Student: The target is an IS110 family transposase from Xanthomonadaceae.

Target sequence: MTAAGIDIGKAALDVVIDGAAGVARFANTPVGIGKLIGRLKGVADARVVVEATGGHEEALLDACCDAGIWIARVNPRQARDFARATGELAKTDRIDAHVLCLLSRLLAGRLRRYRAPVPWQRELRGWLRRRDQVVTTLQAQKQQMAMAPAVIGKLMARARLCAASARMNC

Starting nanobody: QLQLVESGGGLVQAGGSLRLSCTASGSDYAEGWFRQGPGKEREFVASIGWDDGTTYYVDSVKGRFTISRDNAKNTLYLQMNSLKSEDTAVYYCAAVEQTGDSFRFHWGKGTRVTVSS

Co-folded model of the target and the binder:
Amino acid sequence: MTAAGIDIGKAALDVVIDGAAGVARFANTPVGIGKLIGRLKGVADARVVVEATGGHEEALLDACCDAGIWIARVNPRQARDFARATGELAKTDRIDAHVLCLLSRLLAGRLRRYRAPVPWQRELRGWLRRRDQVVTTLQAQKQQMAMAPAVIGKLMARARLCAASARMNC
Amino acid sequence: QLQLVESGGGLVQAGGSLRLSCTASGSDYAEGWFRQGPGKEREFVASIGWDDGTTYYVDSVKGRFTISRDNAKNTLYLQMNSLKSEDTAVYYCAAVEQTGDSFRFHWGKGTRVTVSS
Repeated sequence: MTAAGIDIGKAALDVVIDGAAGVARFANTPVGIGKLIGRLKGVADARVVVEATGGHEEALLDACCDAGIWIARVNPRQARDFARATGELAKTDRIDAHVLCLLSRLLAGRLRRYRAPVPWQRELRGWLRRRDQVVTTLQAQKQQMAMAPAVIGKLMARARLCAASARMNC
Repeated sequence: QLQLVESGGGLVQAGGSLRLSCTASGSDYAEGWFRQGPGKEREFVASIGWDDGTTYYVDSVKGRFTISRDNAKNTLYLQMNSLKSEDTAVYYCAAVEQTGDSFRFHWGKGTRVTVSS
């Protein structure tokens, strides 16, 4: 089994694979993720660790799971606790792919493998996210519209319809 | 409280062998070994998965060092063979206590290994 860590940014994926030299960079896009998965499949039984990054990790997590690649997500507190305890924060100011690879070497056996939600659960996740976005937008607009309650009710009813009609692509 | 007791360090000639031990006194297990050489940063040496027994080694020790665990004694071992002068370091065992959604690390005091030419 081979440890790996991936530092996930909005636009880029920085990858460290145990036994390989240096850091490899891929775009955080469907094409870049596809290339990264190809690289990971060339490695014997990869054990990949990523840090939760506010949703930028979800595409990679789902793609790795669908490709049969072992991947685990740690929360930011876990990653920071690990980096502090091992002295890695003294070497770098932040959690990077090297730290996450070391986390895989030491702790992969304690981590739960990421399981991608089934298609209907992914669809529900997308609908709930859209509903929350629409409701938040409607509440922010309420203050600009000193209008009768009927106008507010109409906007909120439309937000509910948008959330209910939302579909998760599978 | 989890405590780690390390032993087995010492002075040895190049090409020789040592066996390090780390006994954990709590209900958790030691995860692996780190070392810090003179003027160097602390580095990972070896780990063993507590549930599946998967082992990892830094490249510089692969084929020479063997990590193992005795669950009955709650003891982690590092068998060091074909020792080289660059293996001279203070060796630390590490244990992790998982509490909810955080990790708490425990370290031994370290045991010194000196490899003479």

Tutor: All structures and binding effects here are model predictions, not experimental findings.

Student: Numbering each chain sequentially, how does the binder mutation p.Phe103Ile affect binding?

Tutor: Predicted binding is greatly impaired. The binder's Phe103 rests against target Gln78 and Leu107; with isoleucine, no reliable binding arrangement emerges. The ring may supply necessary packing in this setting.

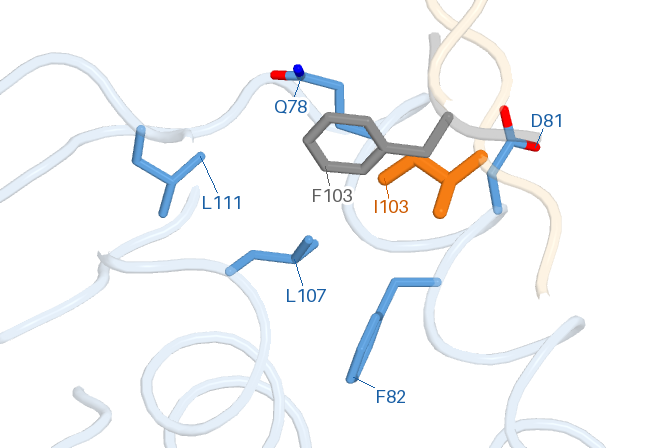
p.Phe103Ile near target Gln78, Phe82 and Leu107, with the old side chain gray, the new one orange and target residues blue. Dashes in these pictures mark polar contacts in a single prediction; the text goes by what most predictions agree on, which may be fewer bonds.

Student: Do p.Asp51Ser, p.Asp52Glu and p.Ser102Thr make a weaker or stronger partner?

Tutor: Apparently neither, by prediction. Binder position 51 loses target Gly109, while Glu52, Thr102 and Tyr29 settle against target Met1, Arg77 and Arg110, respectively. These exchanges may cancel out. The starting sequence remains the working design.

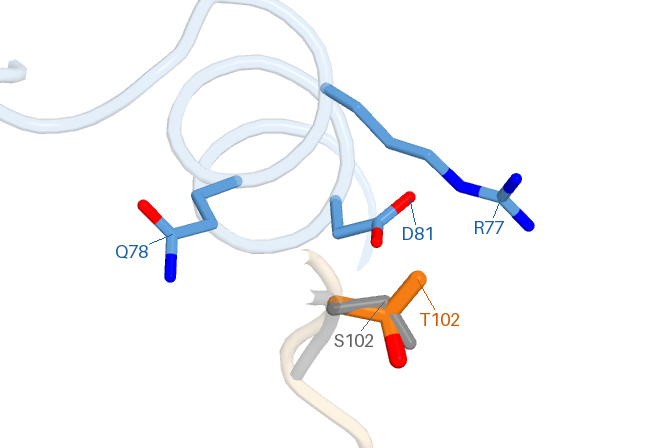
p.Ser102Thr near target Arg77, Gln78 and Asp81.

Student: Does combining p.Ser47Arg, p.Asp52Thr and p.Phe103Trp lose affinity?

Tutor: Yes, predicted affinity falls sharply. The binder's Ser47 originally hydrogen-bonds to the backbone of target Arg105, whereas Asp52 has no steady partner. The variant cannot be placed confidently. Bulk at 47 or 103 could be responsible.

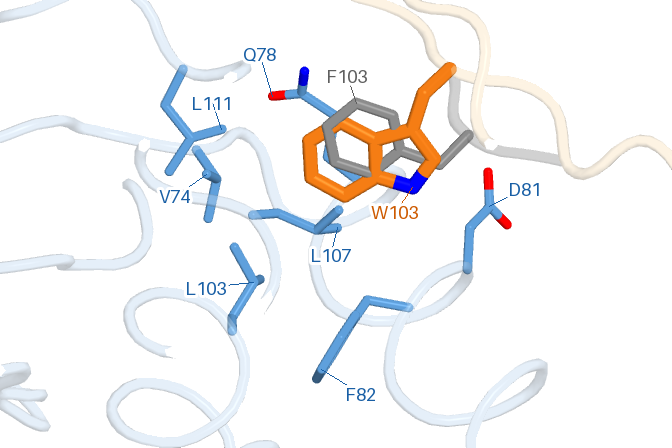
p.Phe103Trp near target Gln78, Phe82 and Leu107.

Student: Is p.Ser47Ile alone likely to gain or lose affinity?

Tutor: It is expected to lose a great deal. Isoleucine lacks the hydroxyl for bonding to target Arg105, and no dependable complex emerges. This suggests the site needs a small polar side chain.

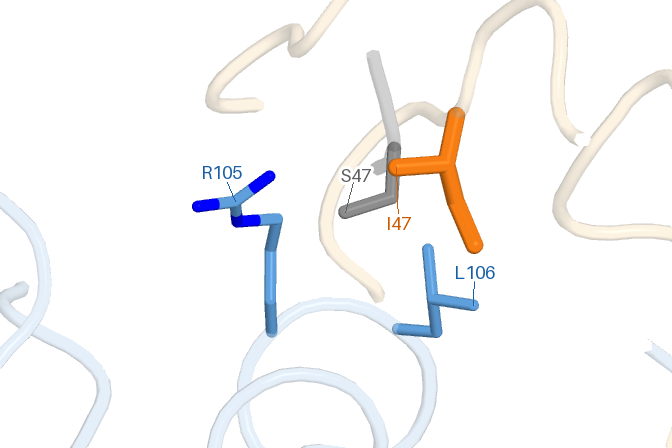
p.Ser47Ile near target Arg105 and Leu106.

Student: Characterise the outcome of p.Thr54Ile, p.Phe103Ile and p.Phe105Val together.

Tutor: Predicted binding is greatly improved, making this the working design. Binder position 54 still touches target Met1. Val105 keeps target Ala85 but gives up Phe82, Thr86 and Leu106, while Ile103 adds target Phe82 to that position's contacts. The binder's Tyr56 gains a hydrogen bond to target Arg47, Val96 reaches target Leu106, and Asp28 loses its salt bridge to target Arg110.

Since p.Phe103Ile fares badly alone, context matters. Perhaps shrinking residue 105 lets Ile103 fit against the hydrophobic patch, but no single mutation can take the credit.

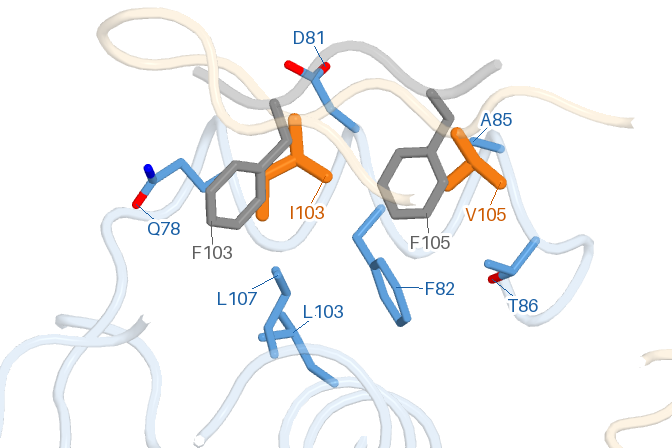
p.Phe103Ile and p.Phe105Val near target Gln78, Phe82 and Ala85.

Student: Is the binder weaker or stronger with p.Ser47Thr, p.Gly100Phe and p.Ser102Thr?

Tutor: Much weaker, the prediction suggests. Beforehand, binder serines 47 and 102 hydrogen-bond to target Arg105 and Asp81, and Gly100 grazes target Gln78. Afterwards, placement is uncertain. Threonine keeps a hydroxyl, so its branching, or the new ring at 100, may be the obstacle.

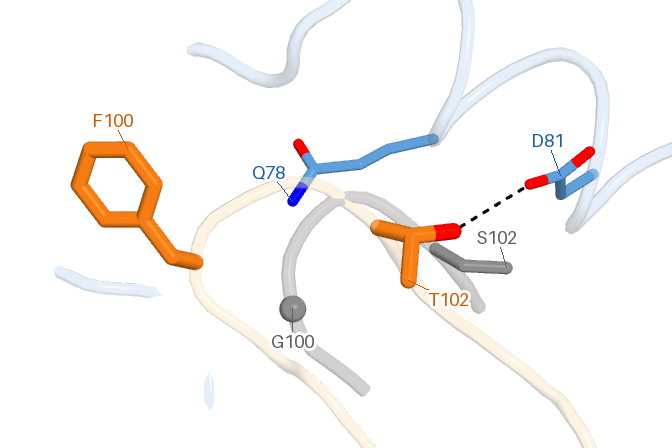
p.Ser102Thr and p.Gly100Phe near target Gln78 and Asp81.

Student: Is affinity lost with p.Ser47Leu, p.Gly100Pro and p.Asp101Asn?

Tutor: Yes, a large loss is predicted, with no convincing bound arrangement. Binder Gly100 and Asp101 only skim the target beforehand. Removing Ser47's hydroxyl is a plausible cause, though proline could also distort the loop.

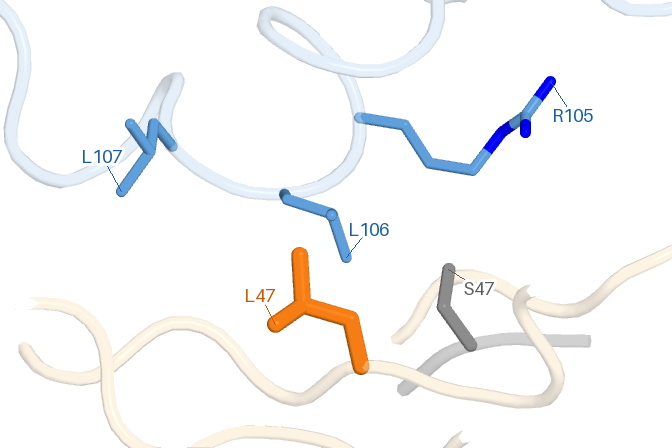
p.Ser47Leu near target Arg105, Leu106 and Leu107.

Student: Assess whether p.Ile103Leu gains or loses affinity.

Tutor: Likely neither; computed affinity holds. Leucine keeps target Gln78 and Phe82, loses Leu107 and makes a backbone hydrogen bond to target Asp81. These similarly sized hydrophobic residues seem interchangeable here, and the working design keeps isoleucine.

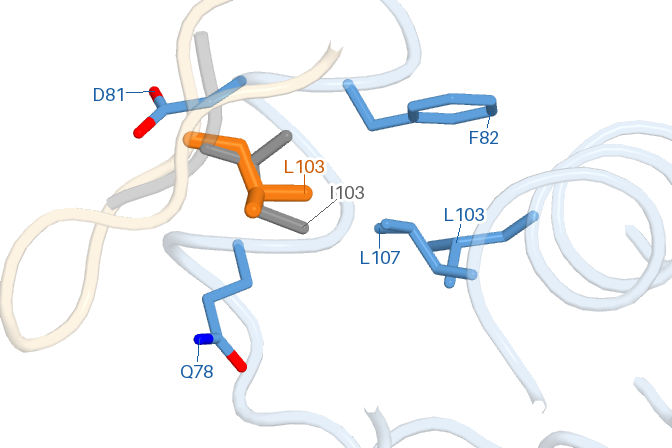
p.Ile103Leu near target Gln78, Asp81 and Phe82.

Student: What is the outcome of p.Gly32Ile, p.Ser47Asp and p.Ile103Leu?

Tutor: Severely impaired binding is predicted, and the binder finds no clear placement. Leu103 is tolerated alone, so suspicion falls on the charge replacing Ser47 or the bulk replacing Gly32, which lightly brushes target Leu106.

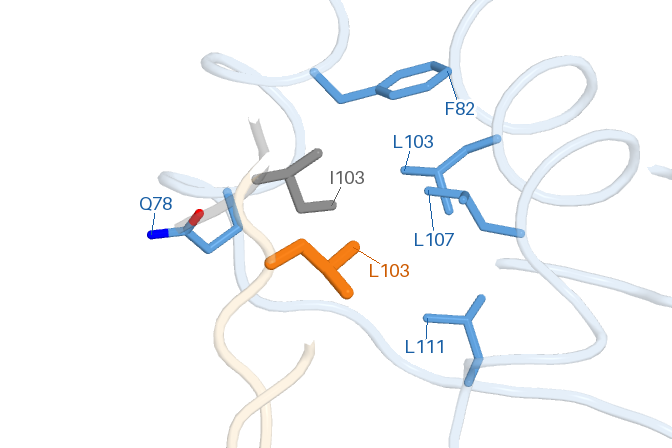
p.Ile103Leu near target Gln78, Phe82 and Leu107.

Student: Do p.Gly100Asn, p.Asp101Pro and p.Ser102Lys weaken or strengthen the pairing?

Tutor: They weaken it, as modelled. Binder Asn100 hardly reaches target Asn75, and Pro101 leans on target Arg77. Lys102 gives up serine's hydrogen bond to target Asp81 and also lies against that arginine, where the positive charges may repel.

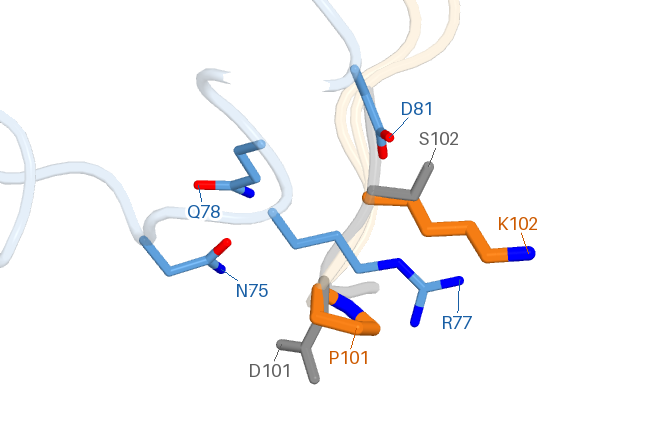
p.Asp101Pro and p.Ser102Lys near target Arg77 and Asp81.

Student: Do p.Asp28Gly, p.Ala30Pro and p.Gln98Met cost affinity?

Tutor: No, predicted affinity rises, and all three enter the working design. Binder positions 28 and 30 lack stable target contacts before and after. Met98 nestles against target Leu107 and Leu111, where glutamine made only glancing contacts, and binder Glu41 gains a salt bridge to target Lys91. Methionine plausibly suits those leucines, although its effect is not isolated.

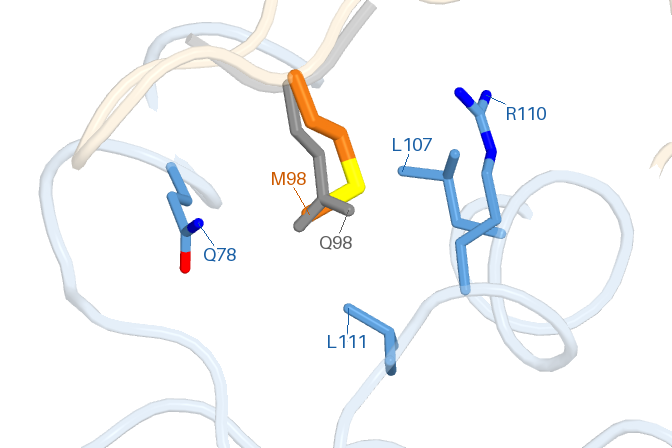
p.Gln98Met near target Leu107, Arg110 and Leu111.

Student: Would p.Ser102Pro likely gain or lose affinity?

Tutor: A loss is expected. Neither residue touches the target much, but the binder's Glu41 salt bridge disappears, along with Ile103's backbone hydrogen bond to target Asp81 and Trp107's contact with target Thr86. Proline's rigidity may shift the loop.

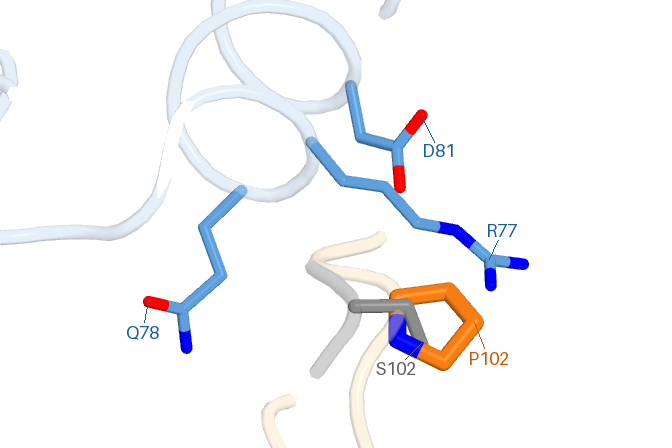
p.Ser102Pro near target Arg77, Gln78 and Asp81.

Student: Characterise binding after p.Pro30Ala, p.Met98Gln and p.Ile103Phe.

Tutor: It is predicted to be heavily impaired. Binder position 30 stays out of contact, Gln98 loses methionine's packing, and Tyr56 loses its bond to target Arg47. Phe103 reaches target Leu107 but drops the backbone bond to target Asp81, which binder Ser102 now engages. Poorer hydrophobic fit at 98 may contribute, but the reversions cannot be separated.

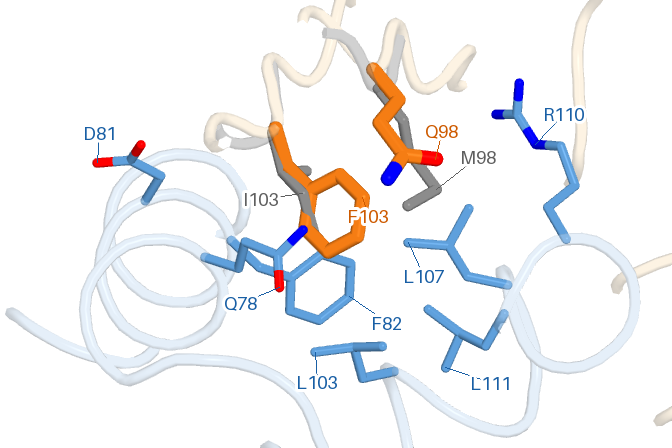
p.Ile103Phe and p.Met98Gln near target Phe82, Leu107 and Leu111.

Student: Is the p.Glu31Met variant a weaker or stronger partner?

Tutor: Stronger, it appears from the prediction, and it becomes the working design. The salt bridge to target Arg110 goes, and methionine merely grazes target Leu106. However, the binder's Gly28 backbone now hydrogen-bonds to that arginine and Pro30 rests against it, while Val96 and Ile103 lose backbone bonds. The loop may settle more favorably, though these mixed changes do not fully explain the gain.

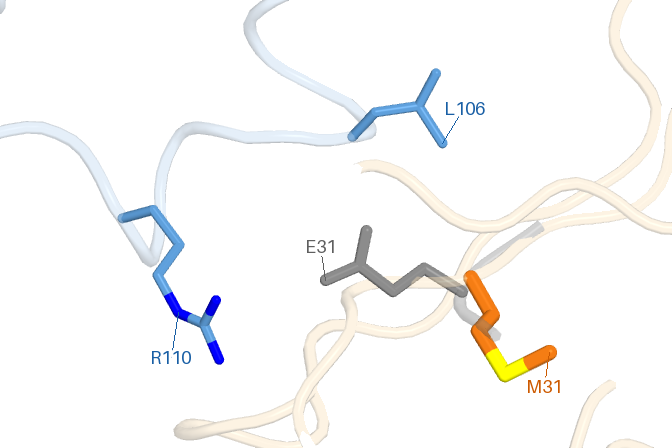
p.Glu31Met near target Leu106 and Arg110.

Student: Does affinity drop with p.Tyr29Trp, p.Tyr56Leu and p.Ser102Tyr?

Tutor: Yes, computed affinity drops steeply. Binder positions 29 and 102 remain marginal contacts. Leu56 keeps target Met1 and Arg105 but loses target Thr2, Ala3 and the hydrogen bond to Arg47; binder Asp52 also loses its salt bridge to that arginine. Tyrosine's broad ring and hydroxyl probably matter, though the other mutations may contribute.

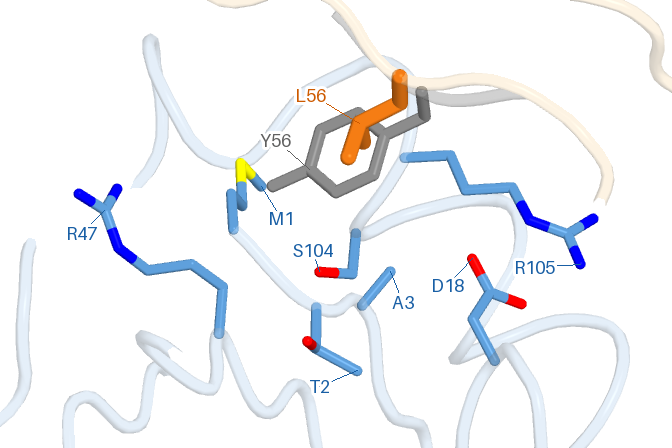
p.Tyr56Leu near target Met1, Thr2, Ala3, Arg47 and Arg105.

Student: Which design is best overall?

Tutor: The one carrying p.Asp28Gly, p.Ala30Pro, p.Glu31Met, p.Thr54Ile, p.Gln98Met, p.Phe103Ile and p.Phe105Val. Its interface is confidently modelled, and its predicted binding is far better than at the start.

Final sequence: QLQLVESGGGLVQAGGSLRLSCTASGSGYPMGWFRQGPGKEREFVASIGWDDGITYYVDSVKGRFTISRDNAKNTLYLQMNSLKSEDTAVYYCAAVEMTGDSIRVHWGKGTRVTVSS

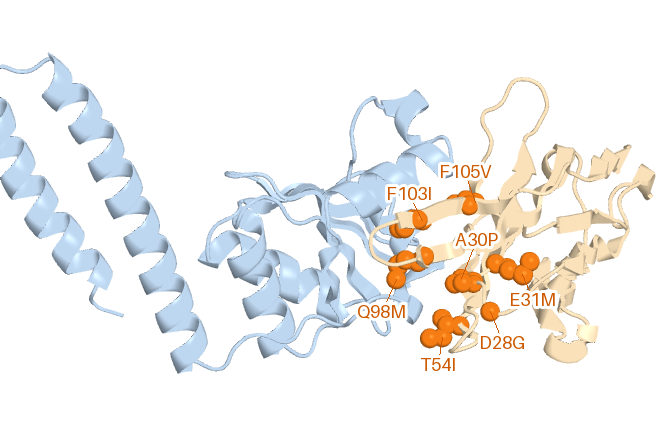
The final complex, with the target pale blue, the binder pale orange and side chains differing from the start as orange spheres.

Student: What does this target want from a binder?

Tutor: The predictions favor hydrophobic cover for target Phe82, Ala85, Leu102, Leu106, Leu107 and Leu111. The binder supplies it through Phe34, Phe44, Val96, Met98 and isoleucine or leucine at 103, alongside a small Val105.

Around that patch, they favor binder Ser47 bonding to the backbone of target Arg105, and Tyr56 spanning the target's N-terminus and Arg47. The acidic binder residues Glu41, Asp51 and Asp52 pair with target Lys91, Arg110 and Arg47, respectively. With methionine at 31, binder Gly28 and Pro30 also meet target Arg110.

They disfavor replacing binder Ser47, putting proline at 102, or introducing Ile103 alone into the starting design. Less certainly, because the evidence comes from combined mutations, they also disfavor giving up Tyr56 or Met98, or placing positive charge beside target Arg77.